# Side-chain replacements in a minibinder against a methyltransferase

Our target was a methyltransferase, with this sequence: MEKGERKNVYQVYNKIGDWFAENRYADSVERAYLDAIIEQLPPIASMLDVGCGNGKPILEYFITHNIRAVGIDGSEKMIELARNNFPDTRLMLLDMRQMQLGEKFDVIIAWHSFFHLPAEDQPAMFEVFRDHLKPDGFLLFTSGTERGEAWGMNGGENLFHASLATEEYRLLLESNHFVVLKHQVNDPDCGGANVWMAKYKPQ

The starting minibinder had this sequence: MTEEQRKELDKLRKKVYDAVIEIVDELEDAAEELYYFLKKQGVSKKNLRRVEKSFKKMIEKINEGRDEFIDLAYEVLERL

Co-folded model of the target and the binder:
């Protein structure tokens, strides 16, 4: 059987967007990380949700906490769903690899989105994240656990994901002046992803 | 458009975006001072949230206007 879309996984989300929106389970694990970040933010703060999907639950959580939230997603269908859910929020159809927003944020989150990039495209994203963060800004993202590629069926379509080795991510973070605050290996029903929380500390 | 034209326009786009980043940074600093002043005066949390929301809308409008300006510049050059 053909593997499917490897380079531009957001095209698969165009096909399964309604299914994903109906079948996504809100996970309390992410909420704990979001609360830890939010309690450290100034009253005037901003966040970017990279691969925001339909805006739930990440973008929604920040909106309900009265934080200026901006979302990007490469999938036309997902952005359509997000705009229906959050019509007053700035939401952009954009491939994260091409991100040049002209803004710096207090928080960038790539939750269950970054690992859809091919492994060869992942290293460059750390410069992109860095360039969109204010000093002392937070980066929260999920990754795989071991270097390699994998495919999983979701809504009748085969979804690609890739990972670098844990040490590779640590080196990429450090070389881009991130201080790792937390790295959690997570194997529960929420997908078994590793969670990375880091703070941007420019020299 | 030509490669040279795009390179120059990208450079000028960067100048505009950098200028707006500086303006927004100064506005955020001023808004934080205003916020803490209002809080010190005993303004309710509900009304402080309204003030924050108003500021957020202003920033979104600034960024939207910037993008519209730059997008038009690219559009008119491509139509040559």
């Amino acid at each position: 059987m053909e593997k499917g879309e490897r380079k531009n996984v957001y095209q698969v989300y165009n096909k399964i967007g309604d299914w994903f929106a109906e079948n996504r389970y809100a996970d309390s694990v992410e909420r704990a990380y979001l609360d830890a970040i939010i309690e450290q933010l100034p009253p005037i703060a901003s966040m970017l949700d990279v691969g925001c999907g339909n805006g739930k639950p990440i973008l929604e959580y920040f909106i309900t906490h009265n934080i200026r939230a901006v979302g990007i997603d490469g999938s036309e269908k997902m952005i359509e769903l997000a705009r229906n859910n959050f019509p007053d929020t700035r939401l952009m159809l954009l491939d994260m690899r091409q991100m040049q927003l002209g803004e710096k944020f207090d928080v960038i989150i790539a939750w269950h989105s970054f690992f859809h990039l091919p492994a060869e495209d992942q290293p460059a994203m750390f410069e992109v994240f860095r360039d969109h963060l204010k000093p002392d800004g937070f980066l929260l993202f999920t990754s795989g656990t071991e270097r390699g590629e994998a495919w999983g069926m979701n809504g009748g379509e085969n979804l690609f994901h890739a990972s670098l080795a844990t040490e590779e991510y640590r080196l990429l973070l450090e070389s881009n002046h991130f201080v790792v605050l937390k790295h959690q290996v997570n194997d529960p029903d929420c997908g078994g992803a590793n969670v990375w929380m880091a703070k941007y500390k420019p020299q | 458009m030509t490669e040279e034209q795009r390179k120059e326009l990208d450079k000028l786009r960067k100048k505009v975006y950098d200028a707006v980043i500086e303006i927004v940074d100064e506005l955020e600093d001023a808004a934080e001072e205003l916020y803490y002043f209002l809080k010190k005066q005993g303004v309710s949390k509900k009304n402080l949230r309204r003030v924050e929301k108003s500021f957020k809308k202003m920033i979104e409008k600034i960024n939207e206007g910037r993008d519209e300006f730059i997008d038009l510049a690219y559009e008119v050059l491509e139509r040559l």

Every structure and binding effect described here was predicted by computation, and none was measured.

## K56R

Let's begin on the binder's second helix. Lys56 lay against the target's Asn66, Ile67 and Arg68 and hydrogen-bonded to the Asn66 backbone. The first candidate put arginine there.

The replacement was predicted to be tolerated, and the starting design remained our baseline, the best design so far. Arg56 bonded to Asn66 and touched Arg68, but no longer met Ile67, and binder Glu60 stopped resting against Arg68. One long, positive side chain apparently served about as well as another.

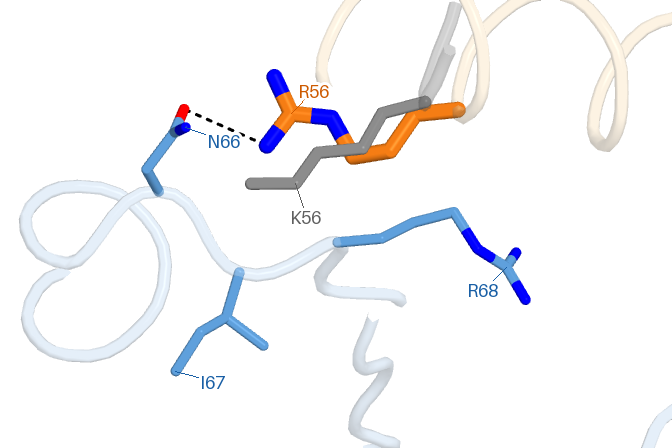
K56R beside target Asn66, Ile67 and Arg68, with the old side chain in gray, the new one in orange and target residues in blue. Each close-up shows one of several predicted models, with close polar atoms joined by dashes; the text counts only contacts that most of the models share.

## E28I

On the first helix, binder Glu28 formed a salt bridge with Lys134 in a target loop. This candidate substituted the branched, nonpolar isoleucine.

The modelled interface deteriorated. The binder could not be placed reliably, so we had no new contacts to inspect, but removing the charge partner of Lys134 was a plausible cause.

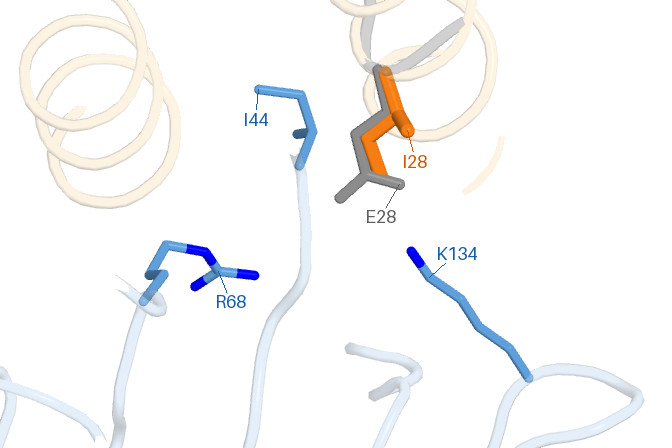
E28I laid onto the baseline's pose, near target Ile44, Arg68 and Lys134.

## R49K

Binder Arg49, on the second helix, used its backbone to hydrogen-bond with target Asn66. Here it became lysine, which is also positively charged.

This was predicted to diminish binding, and no dependable pose emerged. Lysine has the same backbone groups as arginine, so the original contact did not explain the result.

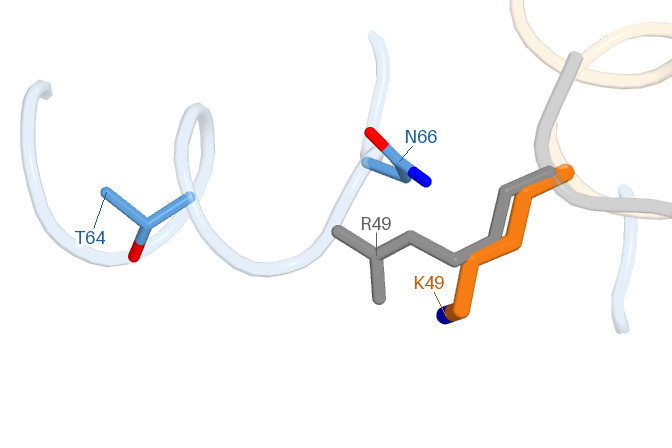
R49K near target Thr64 and Asn66.

## K56Y

Now back to binder Lys56, which lay along target Asn66, Ile67 and Arg68. This time the replacement was tyrosine.

The modelled interface improved greatly, and K56Y entered the baseline. Tyr56 hydrogen-bonded to the backbones of target Pro43 and Asn66, linking neighboring loops, while resting against Ile67 and Arg68. Binder Glu60 also gained a salt bridge to target Arg90.

Why tyrosine, when arginine had made little difference? Probably its rigid ring offered a broad packing surface and held a hydroxyl within reach of both loops. It also removed a positive charge beside target Arg68, which arginine had preserved.

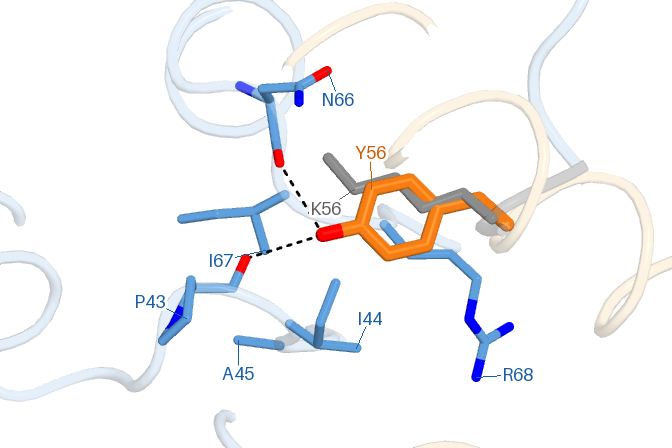
K56Y among target Pro43, Ile44, Ala45, Asn66, Ile67 and Arg68.

## R66Y

Farther along the second helix, the binder's Arg66 hydrogen-bonded to the backbone of target Leu101 and Gly102 and leaned on Gly102. This candidate placed a tyrosine there.

The replacement was predicted to be severely damaging, leaving no trustworthy binding arrangement. A stiff ring may have fitted poorly where flexible arginine had reached the loop's backbone.

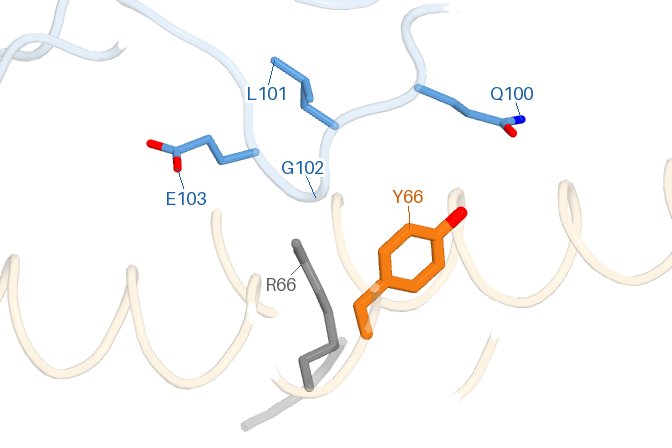
R66Y beside target Gln100, Leu101, Gly102 and Glu103.

## R66M

The next candidate exchanged that same binder arginine, with its bonds to target Leu101 and Gly102, for flexible, uncharged methionine.

Predicted binding diminished. Met66 still touched Gly102, but its side chain could not donate hydrogen bonds, which likely mattered in this baseline. Elsewhere, binder Ile21 and Tyr56 gained contact with target Glu103 and Asn66, respectively, while binder Glu60 lost its salt bridge to target Arg90.

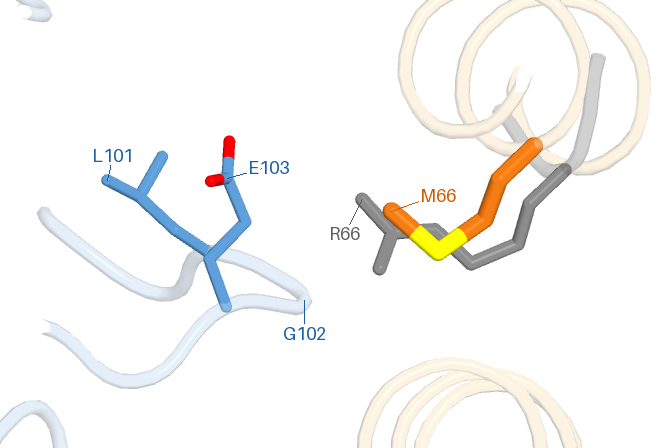
R66M beside target Leu101, Gly102 and Glu103.

## Y17R and I59Y

Here a replacement came on each helix. Binder Tyr17, which rested on target Leu101 and Gly102, became arginine, and binder Ile59, which only grazed target Arg68, became tyrosine.

Together they were predicted to be damaging. Arg17 bonded to the target's Gln100 backbone, and Tyr59 met Arg68 and bonded to target Glu103. However, binder Tyr56 lost its bond to target Pro43, and target Arg90 lost both its packing with binder Glu60 and its salt bridge with binder Asp67. The new contacts may have cost more than they supplied, though neither replacement could be blamed alone.

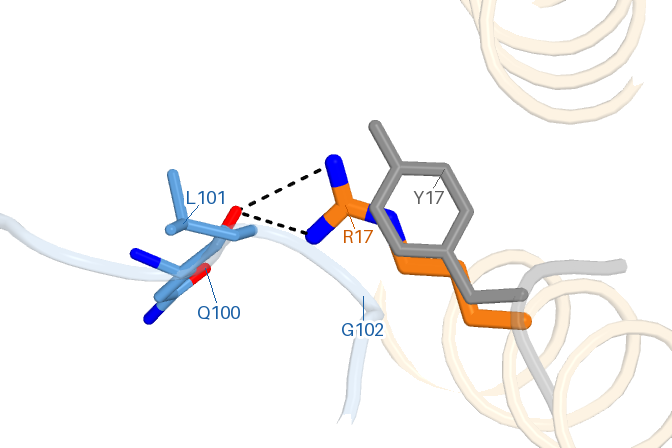
Y17R near target Gln100, Leu101 and Gly102.

## R66T

We return to binder Arg66 and its reach to the backbone of target Leu101 and Gly102. This candidate used threonine, a small polar residue.

The modelled interface deteriorated. Thr66 made no consistent contact with the target, and binder Arg13 lost its hydrogen bond to target Gln100, although binder Ile21 picked up target Glu103. Threonine can donate a hydrogen bond, but it was probably too short to deliver one here.

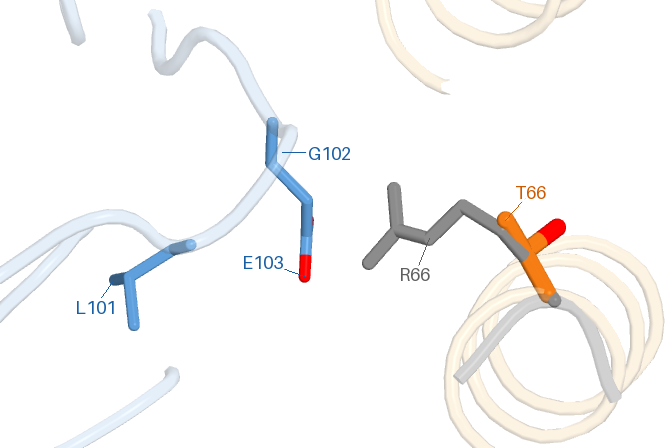
R66T with target Leu101, Gly102 and Glu103.

## Y36H

Near the end of the first helix, binder Tyr36 sat against target Pro43. Its replacement was histidine.

Predicted binding was essentially unchanged, so the baseline kept tyrosine. His36 also sat against Pro43. Aromatic rings often pack well on proline, and the smaller ring seemed sufficient.

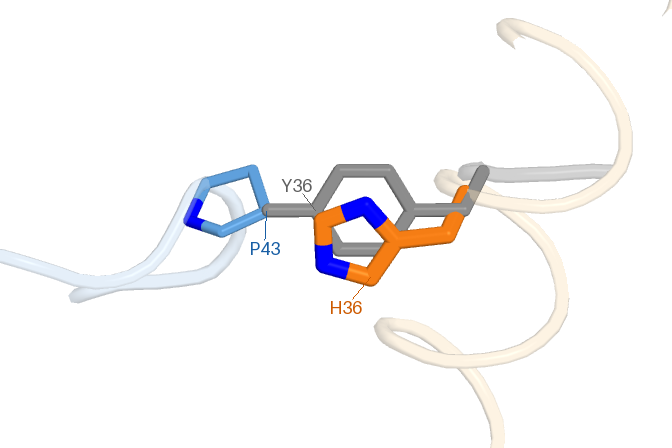
Y36H beside target Pro43.

## I21N and A31I

This candidate paired replacements on the first helix. Binder Ile21, in contact with target Gly102 and Lys104, became asparagine, while binder Ala31, against target Ile44, became isoleucine.

The pair was predicted to diminish binding sharply, and the complex could not be modelled with confidence. Asparagine may have spoiled a nonpolar contact, or isoleucine may have crowded a space suited to alanine. Neither was tried alone, so the question stayed open.

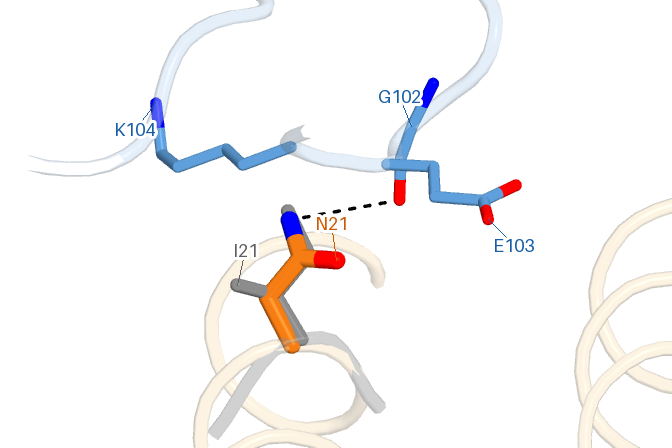
I21N near target Gly102, Glu103 and Lys104.

## E28Y

In the current baseline, binder Glu28 touched target Ile44 as well as pairing with Lys134. Here it became tyrosine.

The modelled interface deteriorated markedly. Tyr28 lay against target Ile44 and Ala45, and binder Tyr35 and Tyr56 also gained contact with Ile44. But the salt bridge was gone, as was the bond from Tyr56 to target Pro43. Taken with E28I, this suggested that nonpolar surface was a poor substitute for a negative charge here.

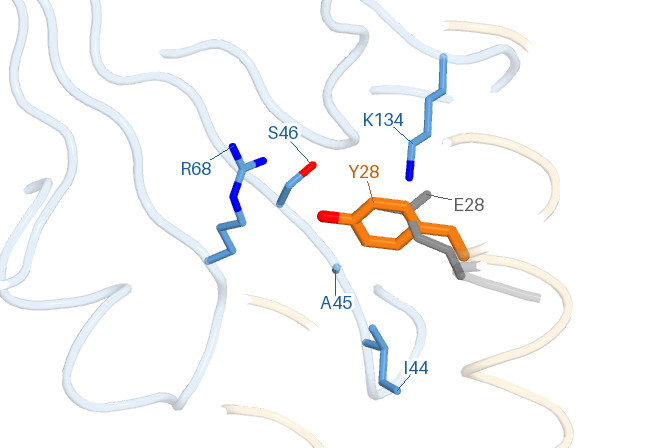
E28Y among target Ile44, Ala45, Ser46, Arg68 and Lys134.

## Y17H and Y35M

Next, binder Tyr17, against target Leu101 and Gly102, became histidine, and binder Tyr35, against target Pro43, became methionine.

The combination was predicted to be tolerated, and the baseline stood. His17 retained contact with Gly102, Met35 just brushed target Ile44, and binder Glu32 gained contact with Ile44. Meanwhile, Pro43 lost its packing with binder Tyr36 and its bond to binder Tyr56. The contacts did not make clear why those losses cost so little.

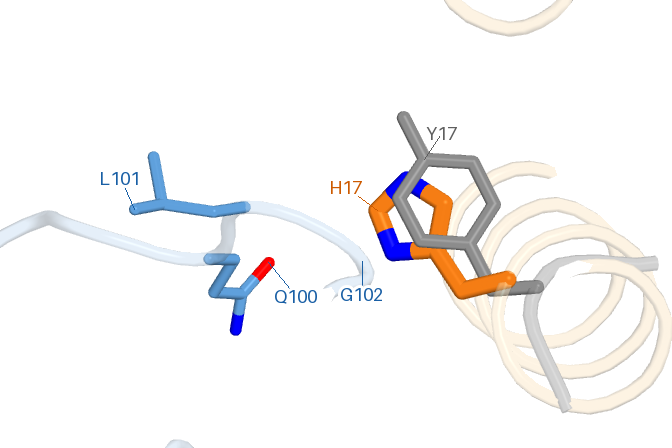
Y17H beside target Gln100, Leu101 and Gly102.

## Y17Q and E52Q

This candidate put glutamine at two binder positions. One was Tyr17, on target Leu101 and Gly102. The other was Glu52 on the second helix, which touched and hydrogen-bonded to target Asn66.

The pair was predicted to be advantageous, and both joined K56Y in the baseline. Gln17 rested on Gly102. Gln52 kept the Asn66 contacts and added a bond to the target's Pro43 backbone, while binder Tyr56 gained packing against target Ile44 and Asn66.

Notice the chemistry: glutamine's amide can donate a hydrogen bond to a backbone carbonyl, which charged glutamate cannot. That offered a possible explanation, although the credit could not be divided between the replacements.

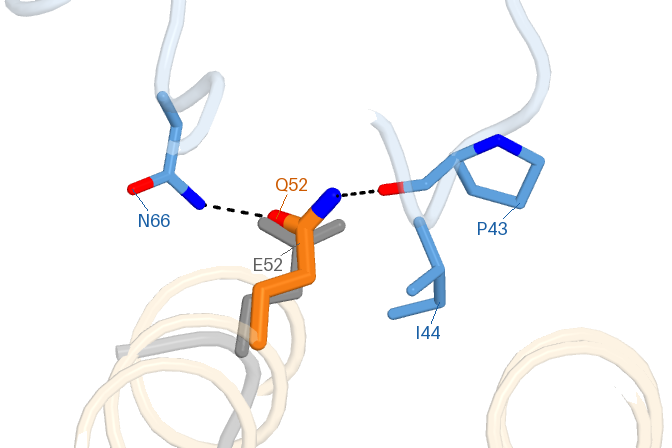
E52Q near target Pro43, Ile44 and Asn66.

## R66M on the updated baseline

Binder Arg66 still bonded to the backbone of target Leu101 and Gly102, and in this baseline it also lay near the target's positive Arg90. Methionine was substituted once more.

This time the replacement was predicted to be tolerated, though it was not carried forward. Met66 touched Gly102, and target Gln100 gained a hydrogen bond with binder Gln17 while losing its bond with binder Arg13. Relief of charge repulsion, or help from Gln17, may have offset arginine's missing bonds. The same replacement had fared differently in a different background.

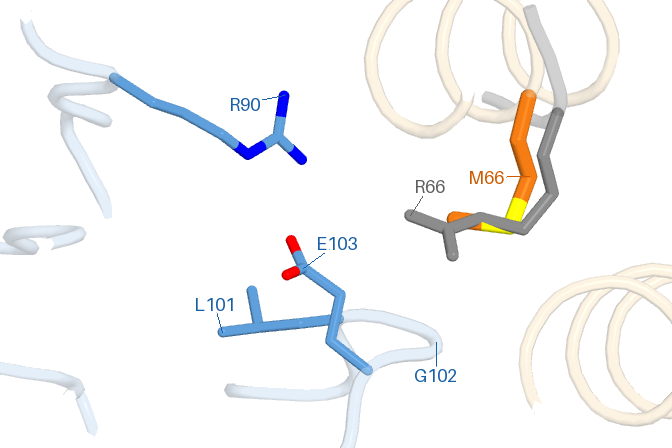
R66M with target Arg90, Leu101, Gly102 and Glu103.

## E32R

On the first helix, binder Glu32 lay against target Pro43. Replacing it with arginine reversed its charge.

The modelled interface held about level, and the baseline kept glutamate. Arg32 touched target Pro42 and Ile44 and bonded to the Ile44 backbone, and binder Gln52 also reached Ile44. However, Arg32 sat near the target's positive Lys134, and binder Glu60 lost its salt bridge to target Arg90. The gains and costs may have cancelled.

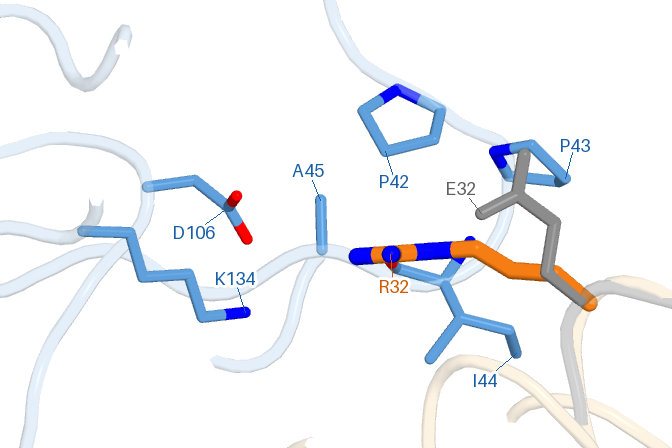
E32R among target Pro42, Pro43, Ile44, Ala45, Asp106 and Lys134.

## E60D

Binder Glu60, on the second helix, lay against target Arg68 and Arg90 and formed salt bridges with both. Aspartate offered the same charge on a side chain one carbon shorter.

This was predicted to boost binding, and E60D entered the baseline. Asp60 kept the salt bridge to Arg68 and touched Arg90 without bridging to it. The contacts alone did not explain the gain, though a shorter side chain may have had less freedom to lose on binding.

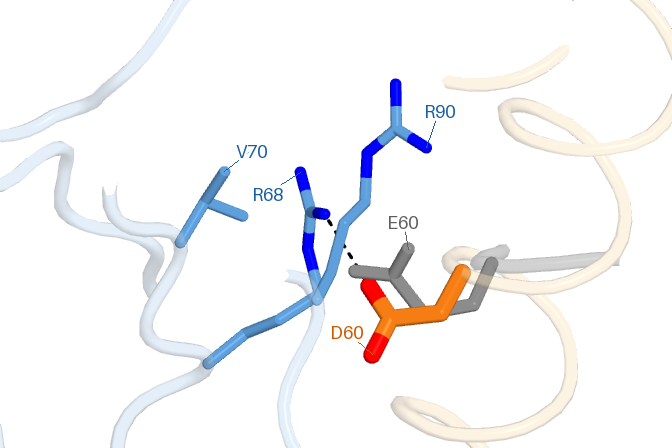
E60D beside target Arg68, Val70 and Arg90.

## Y17Q, E52Q, K56Y and E60D together

The best design overall carried these four replacements. Its interface was modelled with confidence and was predicted to be greatly improved over the start.

Its sequence was: MTEEQRKELDKLRKKVQDAVIEIVDELEDAAEELYYFLKKQGVSKKNLRRVQKSFYKMIDKINEGRDEFIDLAYEVLERL

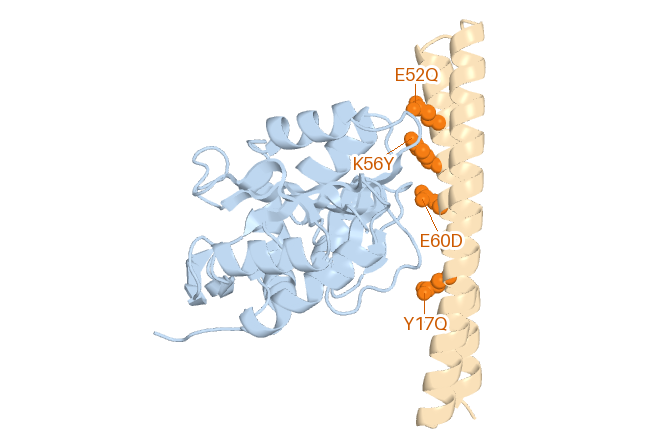
The whole final complex, with the target in pale blue, the binder in pale orange and the side chains from Y17Q, E52Q, K56Y and E60D as orange spheres.

## What this target wanted from a binder

So what should we take away? The predictions favored side chains that reached the exposed backbone of the target's loops. The clearest case was binder Tyr56, which in the final design bonded to target Pro43, Ala45 and Asn66 while packing against Ile44, Ile67 and Arg68. Glutamines at binder positions 17 and 52 were favored as a pair, and ended up bonded to the backbone at target Gln100 and Pro43. At binder position 66, long, flexible arginine suited the target's Leu101 and Gly102, and methionine matched it in only one background.

The predictions also favored acids facing the target's positive residues: binder Glu28 at Lys134, and aspartate over glutamate at binder position 60, facing Arg68. There was more latitude at binder positions 32, 35 and 36, around target Pro43.

Finally, they argued against isoleucine or tyrosine at binder position 28, tyrosine or threonine at 66, lysine at 49, and the pairs I21N with A31I and Y17R with I59Y. Added contacts were not enough to improve predicted binding, so each replacement had to be judged by what happened across the whole interface.